The target is a bacterial Zn-ribbon domain-containing OB-fold protein.

Target sequence: MADTATTEYTKPLPNREDPQYAPFWEAAKGHRLVMQRCTQCAHIRWPANPVCTECLAPGFEWAELSGRGELFTWVNFFQGYHPEWAKETPYNVALVKLEEGPVMLTNVTDAADEDLRAGMPMEVWFDDVTDEVAIPKFRPRS

Starting nanobody, numbered sequentially along the chain: EVQLVESGGGLVQAGGSLRLSCVASGIGSRLEAPAWYRQPPGNERDWVATIVQGLKLYADSVKGRFTVSRDNAKNTLYLQMNSLEPEDTATYYCWDFQREIWGQGTLVTVSS

Structure prediction before any mutation:
Amino acid sequence: MADTATTEYTKPLPNREDPQYAPFWEAAKGHRLVMQRCTQCAHIRWPANPVCTECLAPGFEWAELSGRGELFTWVNFFQGYHPEWAKETPYNVALVKLEEGPVMLTNVTDAADEDLRAGMPMEVWFDDVTDEVAIPKFRPRS
Amino acid sequence: EVQLVESGGGLVQAGGSLRLSCVASGIGSRLEAPAWYRQPPGNERDWVATIVQGLKLYADSVKGRFTVSRDNAKNTLYLQMNSLEPEDTATYYCWDFQREIWGQGTLVTVSS
């Protein structure tokens, strides 16, 4: 079991009290990935938006997603690029396209950077960075 | 329908600078996950830079020379390109990862 609990999270914590995102973060605490689904056209969107980005209708519900997707692109952060931000530099920053459609800015773990390939199957896992906050991250899915 | 239109390309000498713009228009045209790509002559399109949720990401080949930014009020994505090299010669495209749409491109030619 790879339990990589970290007590020194160097990135800013999300604003969990933002009403636009509160259900996302509450679900993440329960290790569920949820996003807005339009009640008129069923489009699933991310980031959160008060109206549908496809049909402009205002009605939506928070739908649970599978947590599966594929890797689009990523960058590695090195200390040499950002010395003032070295303590807040993520391991990598990646874009993952979820099988339900949305693209998510995230981190990819459990793989060496040189092994990452565009199109790789990915699955979400939830990093419990504090007692109150879990961060969705992605890892290769075999 | 959403359209992306790039502008600002042109001919520049090595060491020079250009600023590219990409304007998104149409109903529902808010850029969700915008990016710059480039296609050198005879090659595939390569990712250049992305700005998502305030975070700016760059390909290794342009780090320190290019800066991506956006103006949400104008629904516009920018690419400031400094210290240009002949290898930067390409058609530059605006892309939205979420909508999977391309702009028409703007040609940048860097002469030695």

Every structure and binding effect described here comes from computer modelling rather than measurement.

What does G28->D do in the nanobody's CDR1?

Prediction: It weakens binding. G28 only grazes the target's loop residue T53, and with aspartate there the complex cannot be modelled reliably. A charge may be unwelcome at this spot. The starting nanobody remains the template, the best design so far.

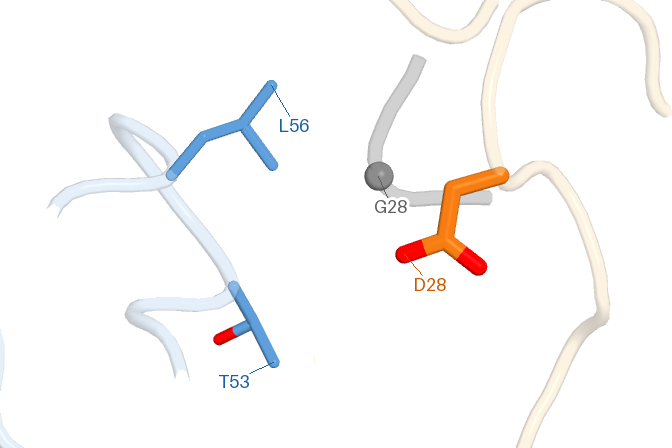
G28->D near target T53 and L56, with the old side chain gray, the new one orange and target residues blue. In every panel, a dashed line is a polar contact in that particular model; a bond that most other predictions lack is treated as absent in the text.

How does L55->I/L57->P in CDR2 compare?

Prediction: Weaker binding is expected. In the template, L55 rests on target L105, and L57 on target V75 and V93, all hydrophobic strand residues. The design has no dependable pose. Proline could distort the backbone, but neither mutation is tested alone.

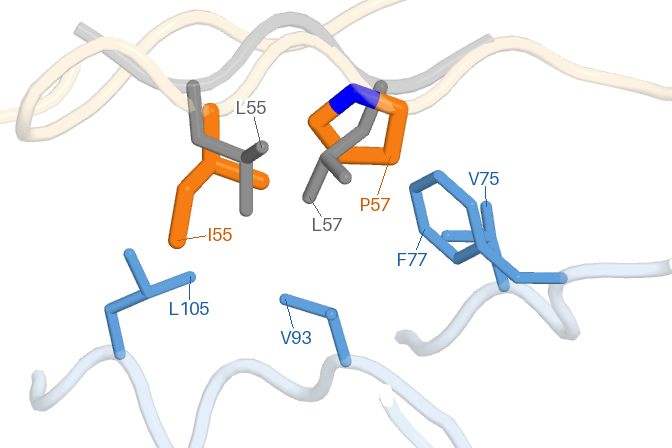
L55->I/L57->P near target V75, V93 and L105.

What about G28->T/Q98->M?

Prediction: The pair weakens binding and leaves the pose uncertain. Q98 in CDR3 hydrogen-bonds to the backbone of target W46, a bond that methionine's side chain is poorly suited to replace. The threonine may also contribute.

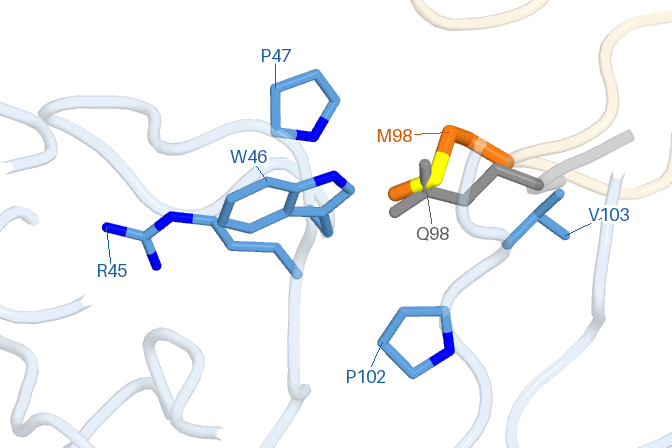
Q98->M near target W46, P47 and V103.

How does the nanobody respond to R30->Y/T50->N?

Prediction: Binding weakens, and no reliable pose emerges. R30 in CDR1 has no consistent partner on the target, and T50 in CDR2 only brushes target L95, so the old contacts do little to explain the result.

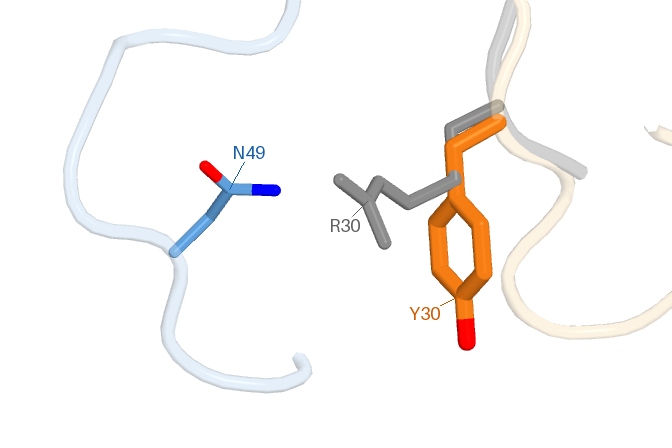
R30->Y near target N49.

What is the effect of L57->F/E100->L?

Prediction: This design binds more weakly than the template, with an uncertain pose. Phenylalanine keeps position 57 hydrophobic, but leucine cannot make the salt bridge that E100 in CDR3 forms with target K97. That loss is a plausible cause, though it is not isolated.

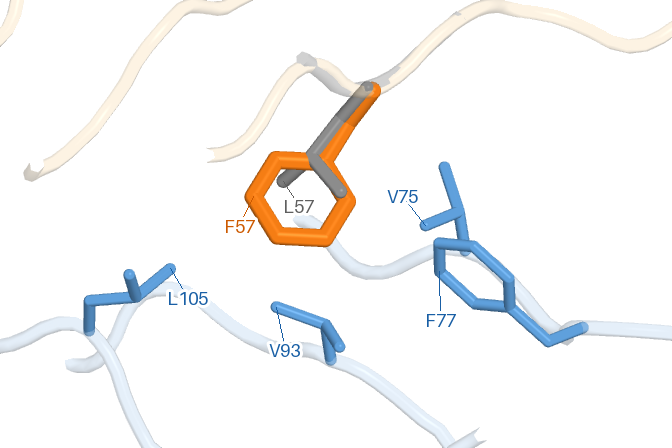
L57->F near target V75, V93 and L105.

What happens with L57->I/Y58->L in CDR2?

Prediction: Binding weakens, and the model cannot place the nanobody with confidence. Isoleucine branches closer to the backbone than leucine and may fit target V75 and V93 less well. Y58, which skims V75, loses its ring at the same time.

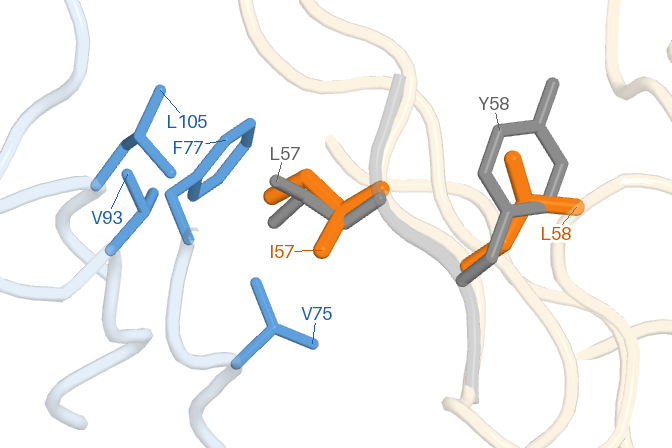
L57->I/Y58->L near target V75, F77 and V93.

And L57->W on its own?

Prediction: Tryptophan weakens binding. Its double ring may be too bulky for the spot leucine occupies on target V75 and V93, although there is no trustworthy pose to confirm a clash.

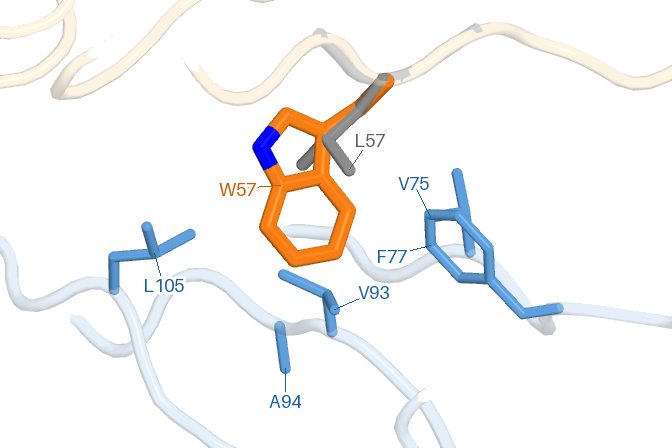
L57->W near target V75, V93 and L105.

What does G28->I/L57->F do?

Prediction: It strengthens binding and becomes the template. Where glycine hardly reached the target, I28 lies against its E54, C55 and L56. F57 spreads over target T73, W74, V75, L95 and L105, a broader area than leucine covered, and the nanobody's framework W47 gains contact with target F72. Both mutations plausibly help by burying hydrophobic surface. The earlier weakening with F57 may therefore have come from E100->L, or from lacking I28.

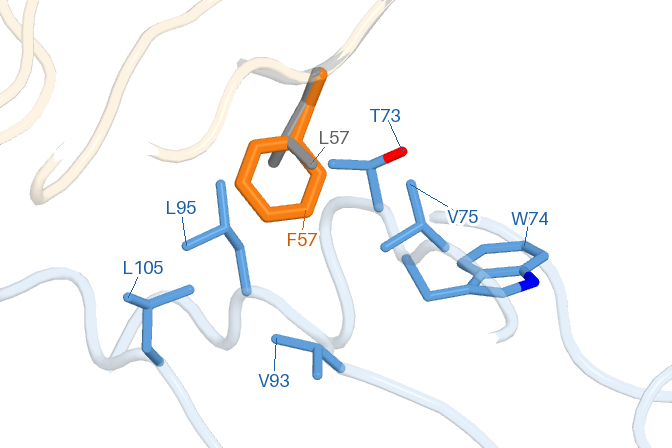
L57->F among target T73, W74, V75, L95 and L105.

How does F57->L/F97->Y fare on this template?

Prediction: Binding weakens greatly, and the pose becomes unreliable. The design gives up the ring at 57 and adds a hydroxyl to F97 in CDR3, which sits against target F72 and V103 and makes a backbone hydrogen bond to target K97. Either mutation could be responsible.

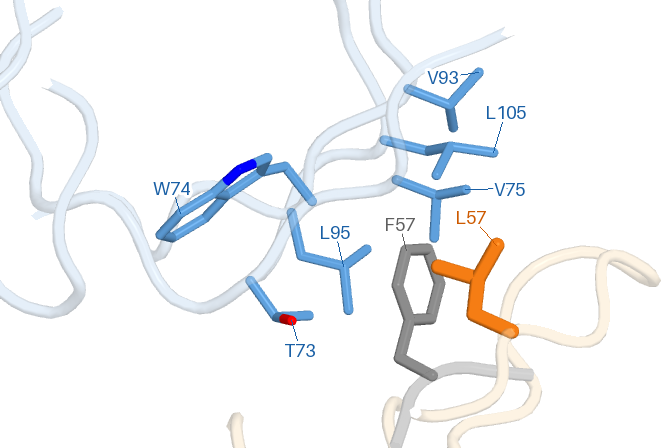
F57->L among target T73, V75, L95 and L105.

What follows from Q53->E/L55->I in CDR2?

Prediction: Stronger binding, so both mutations are carried forward. E53 leans on target L105 as glutamine did. I55 trades leucine's firmer contact with L105 for light touches on target V75, V93 and L105, and the nanobody's R99 loses a salt bridge to target E54. These contacts do not account for the gain.

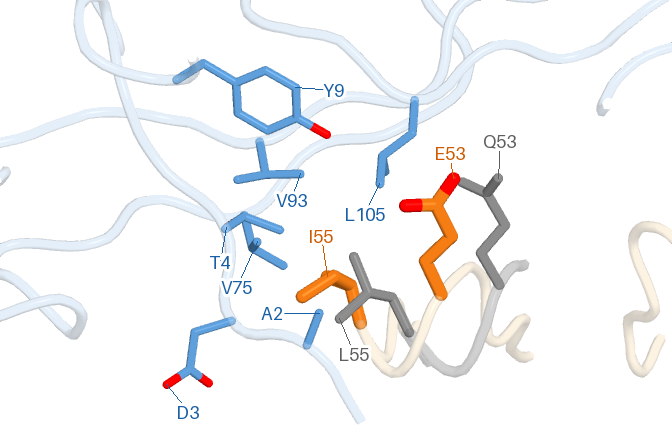
Q53->E/L55->I near target V75, V93 and L105.

What does F57->L/F97->Y do with E53 and I55 in place?

Prediction: It again weakens binding sharply, this time with a shifted pose. L57 keeps target V75 and V93 but loses T73, W74, L95 and L105. Y97 retains target F72 and V103, adding L95 and a backbone hydrogen bond to K97. Elsewhere, the nanobody's W47 moves from target F72 to V75, its E32 hydrogen-bonds to target H43, and its A33 meets target V103. The shrunken contact at 57 is a likely cost, though tyrosine may share the blame.

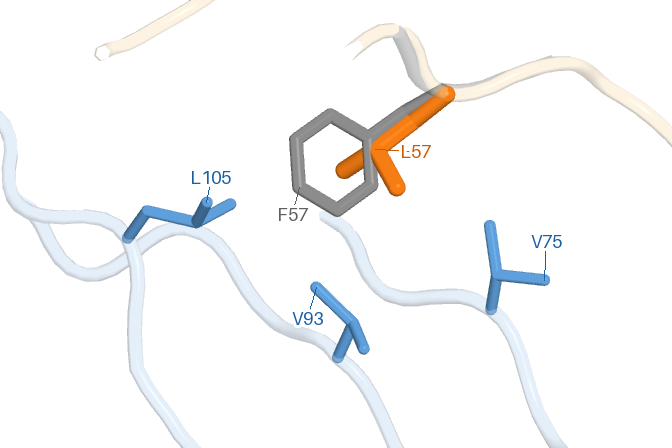
F57->L beside target V75, V93 and L105.

How does I55->T/K56->V change things?

Prediction: A large drop in binding results. The smaller, more polar T55 still grazes target V93 and L105 but loses V75, and V56 lacks lysine's slight contact with V75. The nanobody's R99 gains contact with target T53. Position 55 may need to stay hydrophobic, but these small changes hardly explain so large an effect.

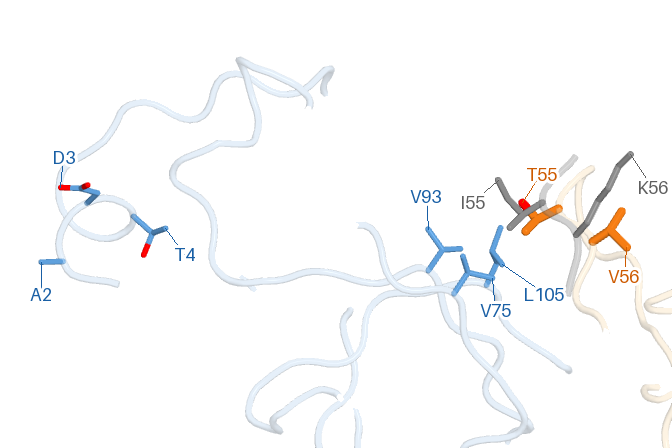
I55->T/K56->V near target V75, V93 and L105.

What is the outcome of G54->A/F57->I?

Prediction: Binding is much weaker, with no dependable pose. Isoleucine probably cannot cover the strand surface as the flat ring of F57 does. G54 has no regular target contact, but glycine may allow a CDR2 backbone shape that alanine resists.

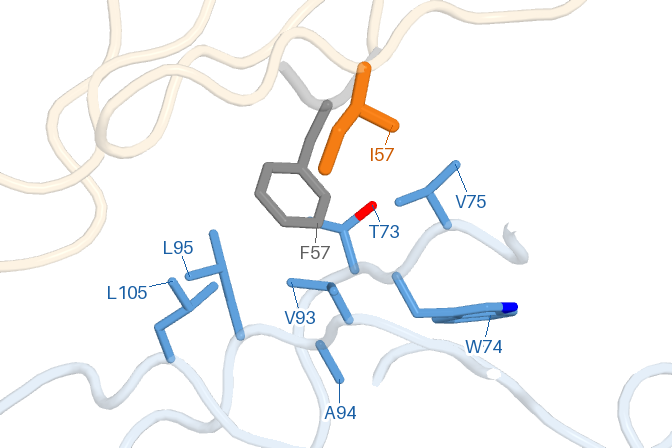
F57->I among target T73, V75, V93 and L105.

What about K56->T alone?

Prediction: It strengthens binding and joins the template. Threonine brushes target V75 just as lysine did, while the nanobody's Q98 gains contact with target V103. The benefit may be indirect, perhaps from removing a charge or steadying the backbone next to F57.

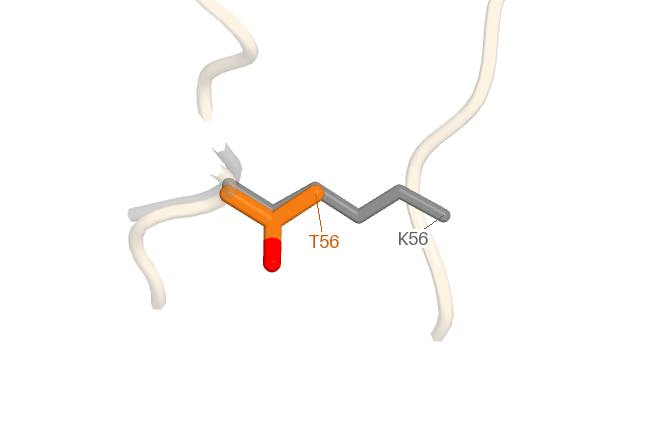
K56->T, with no target residue close enough to be drawn.

What comes of I28->Q/F57->Y?

Prediction: Binding weakens substantially and the pose is uncertain. In the template, I28 nestles against target V51, T53 and L56, while F57 covers the hydrophobic strands. Both mutations add polar groups that may be costly to bury, and their effects cannot be separated.

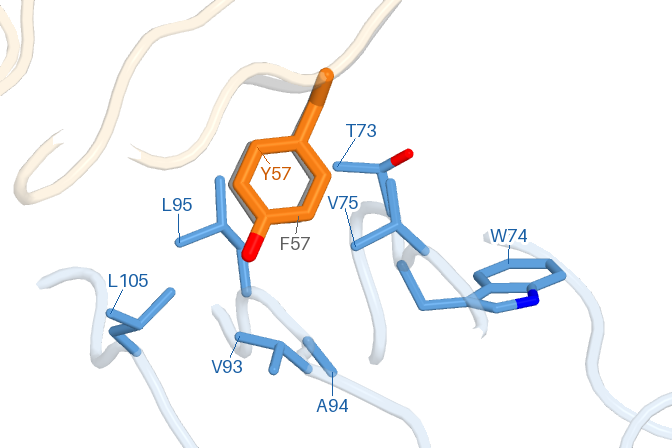
F57->Y among target T73, V75, V93 and L95.

How does E32->P/F97->H, in CDR1 and CDR3, compare with the template?

Prediction: It strengthens binding greatly and is kept. P32 rests on target P47 as glutamate did, and H97 keeps phenylalanine's partners, target F72 and V103. The nanobody's T50 now presses on target L95 and its R99 hydrogen-bonds to the backbone of target T53, while its Q98 loses the bond to target W46. Proline may stiffen CDR1, and the smaller ring may let CDR3 settle differently, but neither mutation can be credited alone.

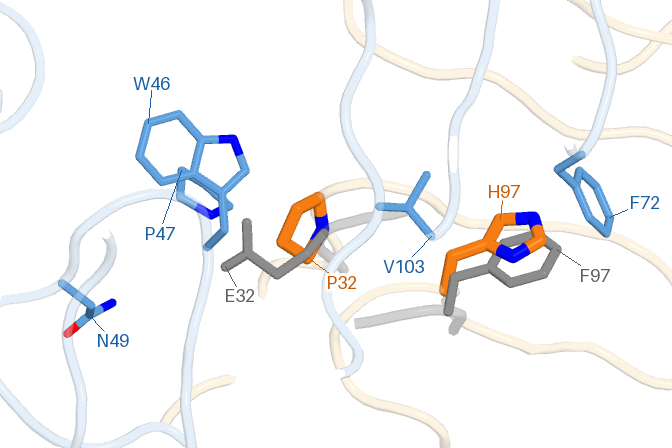
E32->P/F97->H near target P47, F72 and V103.

The best design overall carries G28->I/E32->P/Q53->E/L55->I/K56->T/L57->F/F97->H. Its interface is modelled with confidence, and it is predicted to bind far more strongly than the starting nanobody.

Final sequence: EVQLVESGGGLVQAGGSLRLSCVASGIISRLPAPAWYRQPPGNERDWVATIVEGITFYADSVKGRFTVSRDNAKNTLYLQMNSLEPEDTATYYCWDHQREIWGQGTLVTVSS

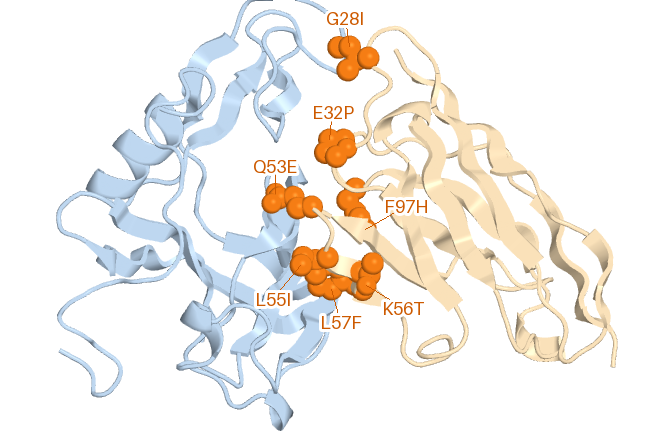
The final complex, with the target pale blue, the nanobody pale orange and the mutated side chains as orange spheres.

What does this target want from a binder?

The predictions favor broad hydrophobic cover of the target's strands, centered on phenylalanine at nanobody position 57, which spans target T73, W74, V75, V93, L95 and L105. Around it, the nanobody's I55, V52 and T50 cover parts of the same surface, E53 leans on target L105, and W47 meets target F72 and T73. Threonine is preferred to lysine at 56.

In CDR1, the predictions favor nonpolar side chains against the target's loops: I27 and I28 on L56, and P32 on P47. CDR3 supplies a compact ring, H97, against target F72 and V103, along with polar anchors. Its Q98 and R99 hydrogen-bond to the backbone of target V103 and T53, respectively, and its E100 forms a salt bridge with target K97.

The clearest mutations to avoid are aspartate at 28 and tryptophan at 57, each predicted to weaken binding on its own. Evidence from pairs alone also argues against other polar residues at 28, threonine at 55, tyrosine at 97, replacing F57 with leucine, isoleucine or tyrosine, and giving up G54, Q98 or E100.